User: The target is RNA polymerase subunit sigma-24 from the Chryseobacterium group.

Target sequence: MKTKTENISDKELLELCSSGDNSGYSLLYHRYSKAIFNSIFRILNDREDAEDILQEVFVKAFSEIKSLKNVESFGGWIKRIAINQSLNFLRKNKIYFSEIDDDKMLDFNDDDLEEKLAMESRVTELQNIIAEFPPQTRTIVNLFLFEEMPQEEIAKVLNIPHGTVRSYYHRAKKKIFEKLTSKEQNDRSA

Starting binder: SGLTPEQKAMRREWRRETRRRIRITRRLIRAYERNGGDPEIAAALRAFLRGLRALLRFLRPDDDD

This is the structural model for those sequences.
């Protein structure tokens, strides 16, 4: 849960930005930058690229902030920008269809507590299985499961048919479940 | 979905377990933050909670198509 070190709502921060008060921009950046970085990293799987995209996302968001008429969720709005910018990066750099080497993966977890939470968890197994998928399948699965993007919207942002997104996810879901249930069956036999 | 009855039973059990873990993890995060917890560790716990929510969505019997 984010701390309430700033007692200022997102609406108030947006109003500061609209009035030309640079403190609004700084506070919004500090409030959201880590969460937005994590969203980008799940798509790009490369820290240096994710850091570059993070900078571009905030530059774009702040250049568009005065035209933002719906202030219900700045966090949701900037996350959409981050996802779109990450997908544009993949398309332009043709990384979309290549495996990304493990050497560039980031671990943001604290050693003691995160290790205890991740140990023997199905969340860890799910994440490990997703990481083995080809980039397009990995992107679809992460957008649907972690970013909660509806499949129809995924199809639009990836510029592919909705049926293709559904098929990719269906095959991924089946493969994940087979891997998870195979391990469970072996444990029961022991 | 195409699952066997046994696989459907496993999915139901895993959903129940995942919901329980979500409740426990949320309580852990609240207790940790109330005791002056490290923001970086709290962020890691919230990332884990997001993973549990993703797992619960994966285990949903009917996806919106």
């Amino acid at each position: 849960m984010k701390t309430k070190t700033e007692n200022i709502s997102d609406k108030e921060l947006l109003e500061l930005c609209s009035s030309g008060d640079n403190s609004g921009y700084s506070l919004l950046y500090h409030r959201y930058s880590k969460a937005i970085f994590n969203s980008i990293f799940r798509i790009l799987n490369d820290r240096e690229d994710a850091e570059d995209i993070l900078q571009e996302v905030f530059v774009k968001a702040f250049s568009e902030i005065k035209s933002l008429k719906n202030v219900e969720s700045f966090g949701g709005w900037i996350k959409r920008i981050a996802i779109n910018q990450s997908l544009n990066f993949l398309r332009k750099n043709k990384i979309y269809f290549s495996e990304i080497d493990d050497d560039k993966m980031l671990d943001f977890n604290d050693d003691d507590l995160e290790e205890k939470l991740a140990m023997e968890s199905r969340v860890t197994e799910l994440q490990n299985i997703i990481a083995e998928f080809p980039p397009q399948t990995r992107t679809i699965v992460n957008l649907f499961l972690f970013e909660e993007m509806p499949q129809e919207e995924i199809a639009k942002v990836l510029n592919i048919p909705h049926g293709t997104v559904r098929s990719y996810y269906h095959r991924a879901k089946k493969k994940i479940f087979e891997k998870l249930t195979s391990k469970e069956q072996n444990d029961r036999s022991a | 979905s195409g699952l066997t009855p046994e696989q459907k039973a496993m999915r139901r059990e895993w959903r129940r377990e995942t919901r329980r873990r979500i409740r426990i993890t949320r309580r852990l995060i609240r207790a940790y933050e109330r005791n002056g917890g490290d923001p970086e560790i709290a962020a890691a716990l919230r990332a884990f909670l997001r993973g549990l929510r993703a797992l619960l969505r994966f285990l949903r019997p009917d996806d919106d198509d």

All structures and binding outcomes here are computed rather than measured. What does D65S do to the binder?

Advisor: Predicted affinity is essentially unchanged, so the parent sequence stays. Binder Asp65, in the terminal loop, rests against target Arg166, while serine finds no lasting partner. That contact appears dispensable.

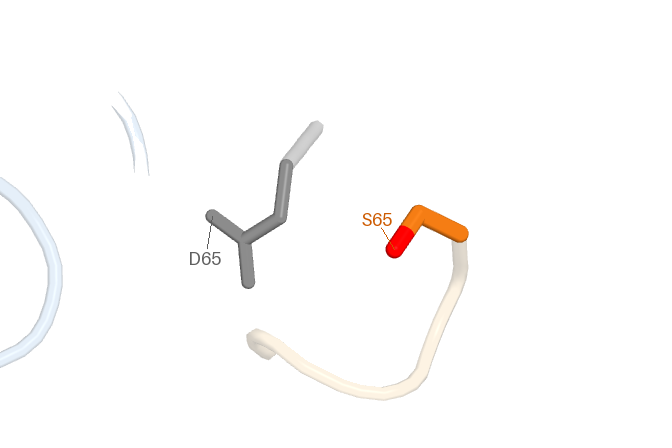
D65S, with the old side chain gray and the new one orange; target residues, otherwise blue, are too distant to appear. The close-ups each come from a single predicted structure, whose polar contacts are dashed; a bond that most other predictions lack is treated as absent in the text.

User: What about Q7W?

Advisor: It is computed to be neutral and is not kept. Either side chain meets target Phe177 from the binder's first helix. With tryptophan the binder shifts, its Glu13 losing a salt bridge to target Arg188 and its Trp14 leaving target Thr181.

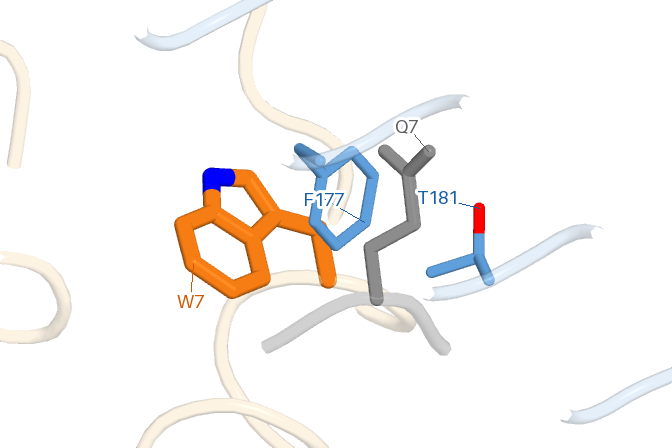
Q7W beside target Phe177 and Thr181.

User: How does F58P fare?

Advisor: Predicted affinity falls sharply, and the candidate is dropped. Binder Phe58, in the second helix, nestles among target Leu145, Lys173, Ile176, Phe177 and Leu180. The proline variant cannot be placed reliably, so its contacts are unknown. Proline lacks a backbone amide hydrogen and probably disrupts the helix.

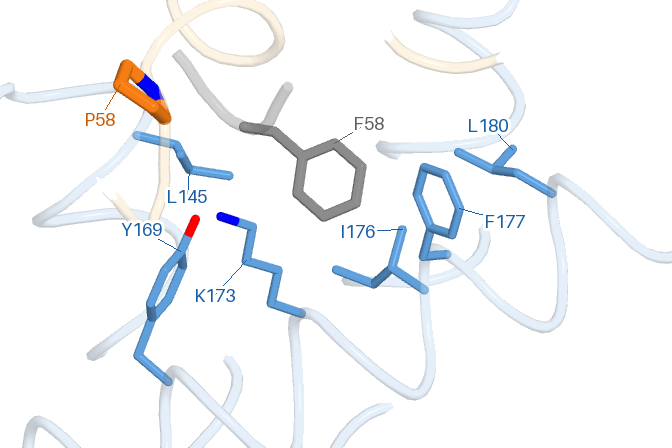
F58P overlaid on the parent's pose, with target Leu145, Lys173, Ile176, Phe177 and Leu180.

User: And F58L?

Advisor: This substitution is predicted to strengthen binding and enters the parent sequence. Leucine keeps target Leu145, Lys173 and Ile176 but gives up Phe177 and Leu180, while binder Leu55 loses target Val123. Lost contacts alone don't explain the gain; a smaller, helix-friendly hydrophobic residue may simply fit better.

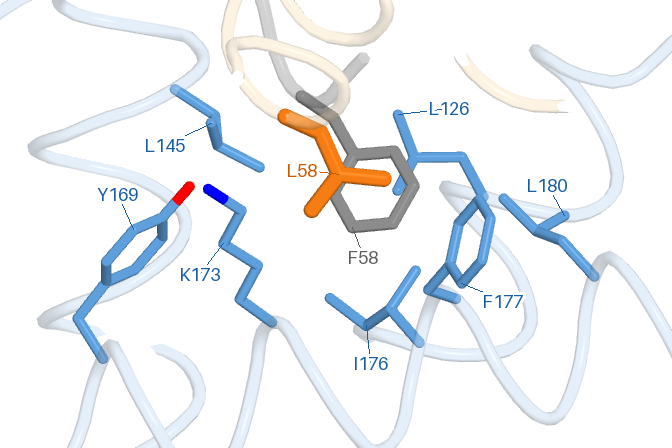
F58L among target Leu145, Lys173, Ile176, Phe177 and Leu180.

User: What happens with A47E?

Advisor: Predicted binding holds level, so the binder keeps Ala47. Neither alanine nor glutamate engages the target consistently from this second-helix site.

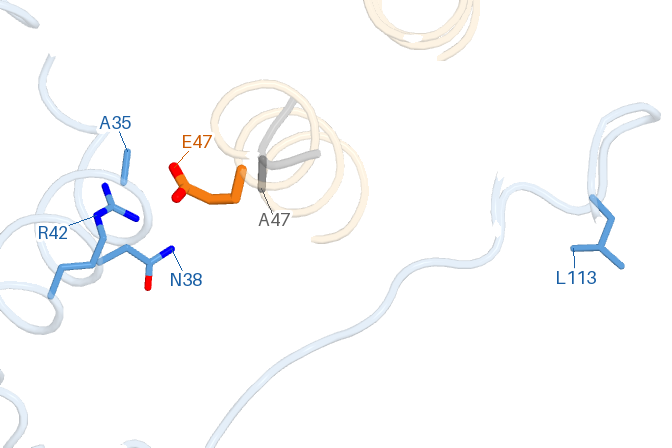
A47E near target Ala35, Asn38, Arg42 and Leu113.

User: What does A31W do?

Advisor: Predicted affinity rises, and the substitution is carried forward. Binder Ala31, in the first helix, has no stable target partner, whereas tryptophan grazes target Gln55 in a shifted pose. So faint a contact leaves the gain largely unexplained.

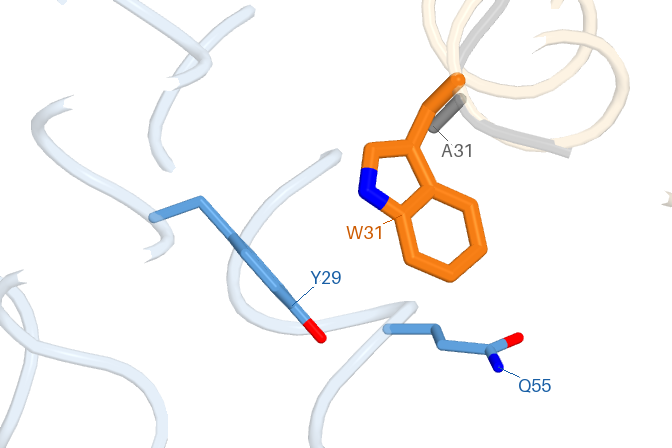
A31W with target Tyr29 and Gln55.

User: How about W14Y?

Advisor: The candidate is predicted to bind far more weakly and is set aside. Binder Trp14, in the first helix, spans target Arg122, Leu180, Thr181 and Glu184. Tyrosine retains only Arg122 and Thr181, suggesting that this patch needs the broad indole ring to cover it.

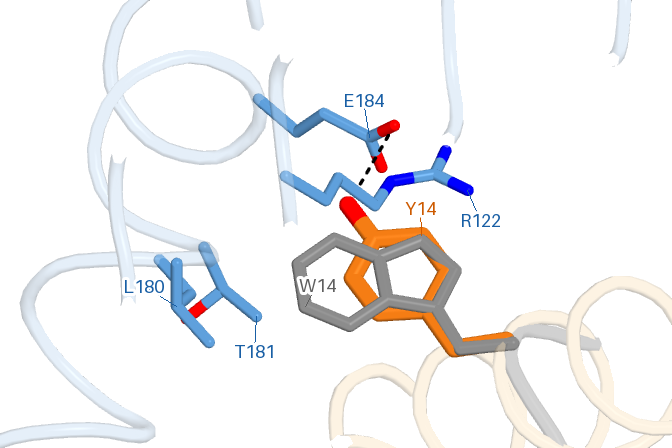
W14Y against target Arg122, Leu180, Thr181 and Glu184.

User: And A54W?

Advisor: It is computed to be strongly unfavorable, so alanine stays. Both residues touch target Leu145 and Phe146 from the second helix, but with tryptophan the pose changes. Binder Arg53 loses its salt bridge to target Glu148, binder Arg57 leaves that same glutamate, and binder Leu55 leaves target Leu126. The bulky ring probably wedges apart closely fitted surfaces.

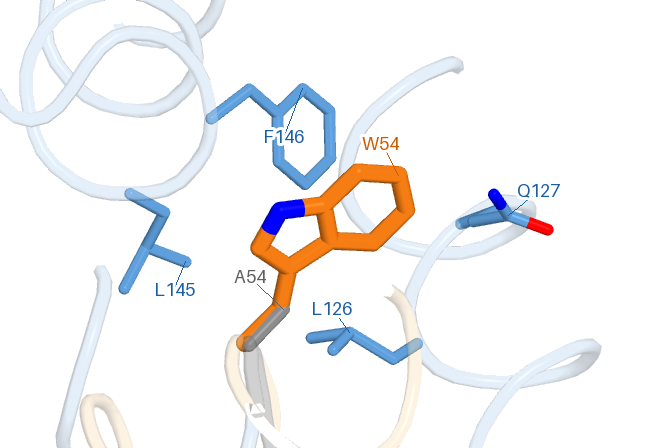
A54W with target Leu126, Gln127, Leu145 and Phe146.

User: What comes of R34Q?

Advisor: Predicted affinity hardly moves, and the parent sequence stands. Neither residue has a regular target partner at this first-helix position, so the charge seems unimportant.

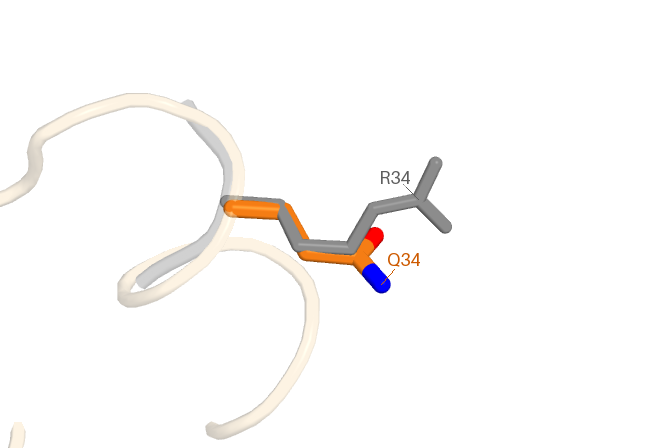
R34Q, with no target residue near enough to show.

User: What is the effect of M10I?

Advisor: The candidate is predicted to bind more tightly and becomes the parent sequence. Binder Met10, in the first helix, lies against target Thr181; isoleucine brushes both that residue and target Phe177. Binder Trp14 also gains contact with Phe177, so the shorter, branched side chain may help its neighbor settle.

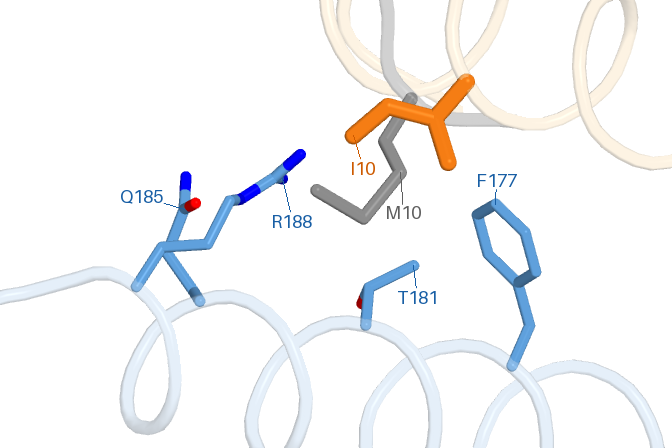
M10I near target Phe177, Thr181, Gln185 and Arg188.

User: How does E40D compare?

Advisor: Computed binding is about the same, and the binder retains Glu40. Neither acid holds on to the target from the second helix. A salt bridge between binder Asp62 and target Lys173 disappears at no evident cost.

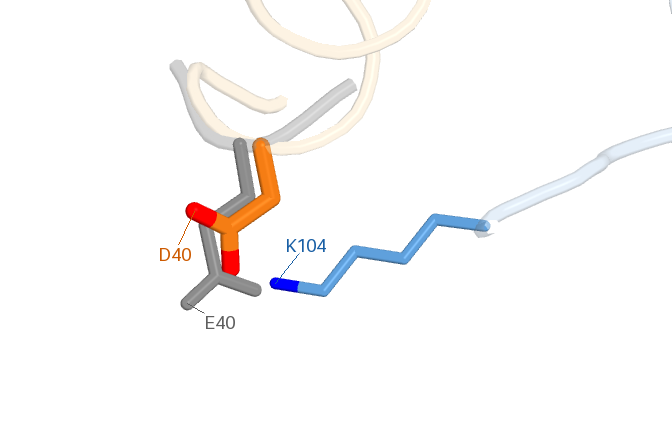
E40D near target Lys104.

User: What about A54K?

Advisor: This is predicted to weaken binding and is rejected. Lysine keeps alanine's contact with target Phe146 but loses Leu145, and the bridge from binder Arg53 to target Glu148 breaks again. In the shifted pose, binder Leu28 and Tyr32 reach target Leu87, and Leu28 also meets target Phe108, without making up the loss. Both replacements suggest that binder position 54 has little spare room.

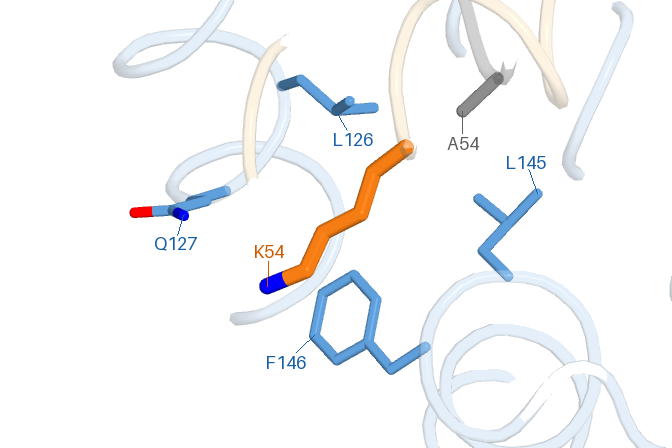
A54K with target Leu126, Gln127, Leu145 and Phe146.

User: And I10T?

Advisor: Predicted affinity stays level, so isoleucine remains. Threonine trades light touches on target Phe177 and Thr181 for firmer contact with Phe177 alone. Elsewhere, binder Arg27 meets target Phe97, while binder Glu17 approaches the like-charged target Glu115. Threonine and isoleucine both branch near the backbone, so shape may matter more here than polarity.

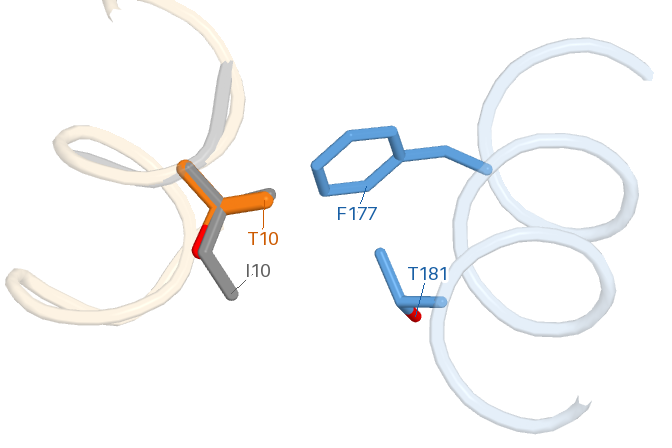
I10T beside target Phe177 and Thr181.

User: How does L28Q fare?

Advisor: The substitution is computed to be favorable and joins the parent sequence. Binder Leu28, in the first helix, has no persistent target contact, but glutamine leans on target Phe108 and hydrogen-bonds to target Asp111. Binder Arg21 also gains a salt bridge to that aspartate. The amide offers a hydrogen-bond donor that leucine lacks, which plausibly suits this acidic loop.

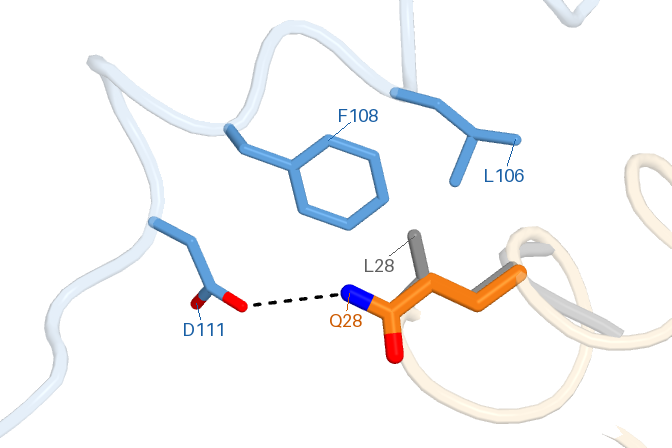
L28Q with target Leu106, Phe108 and Asp111.

User: What does R46K do?

Advisor: It leaves predicted binding much as it was and is not adopted. Neither side chain steadily engages the target from the second helix, although binder Arg20 loses its salt bridge to target Glu115.

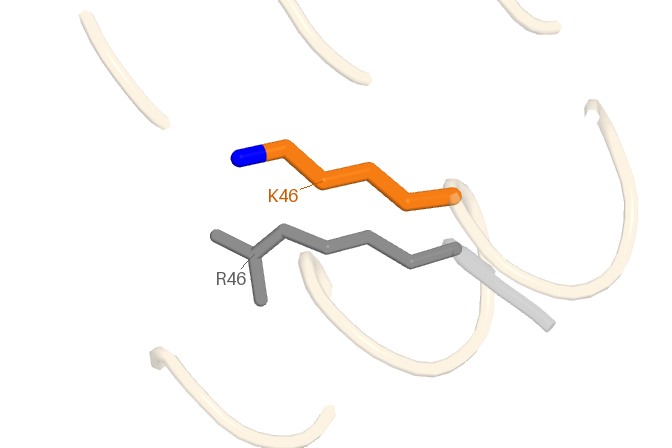
R46K, with no target residue close enough to draw.

User: What happens with R20K?

Advisor: There is no appreciable change in predicted affinity, so arginine stays. Binder Arg20, in the first helix, touches target Asn93 and pairs with target Glu115, and lysine keeps neither contact. These interactions apparently add little, perhaps because water competes for the same groups.

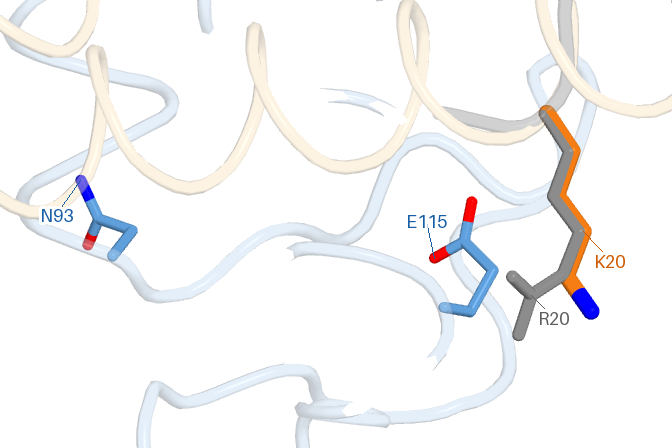
R20K near target Asn93 and Glu115.

User: Which candidate is best overall, and what does this target want from a binder?

Advisor: The best carries M10I+L28Q+A31W+F58L and is predicted to bind far more tightly than the starting binder, with a confidently modelled interface.

Final binder: SGLTPEQKAIRREWRRETRRRIRITRRQIRWYERNGGDPEIAAALRAFLRGLRALLRLLRPDDDD

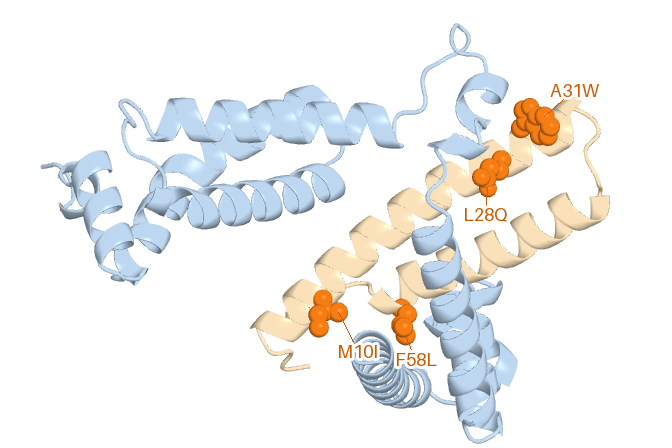
The final complex, with the target pale blue, the binder pale orange and the substituted side chains as orange spheres.

The predictions favor a largely hydrophobic core with carefully sized side chains. On the binder, that means broad Trp14 against target Arg122, Phe177 and Leu180, small Ala54 against target Leu145 and Phe146, and medium-sized Leu58 against target Leu145, Lys173 and Ile176. A short, branched residue suits binder position 10. Binder Phe48, Leu52 and Leu55 extend the core along the target helix bearing Met119, Val123 and Leu126, though no substitution tests them.

Around the core, the predictions favor polar partners for the target's acids: binder Gln28 and Arg21 at target Asp111, and binder Arg53 at target Glu148, with only indirect evidence for these arginines. Binder Trp31 is favored too, for unclear reasons, since it has no lasting contact in the final model. The substitutions tried at binder positions 7, 20, 34, 40, 46, 47 and 65 make little difference. The changes to avoid, by these predictions, are proline at 58, a bulky or long side chain at 54, and a smaller ring at 14.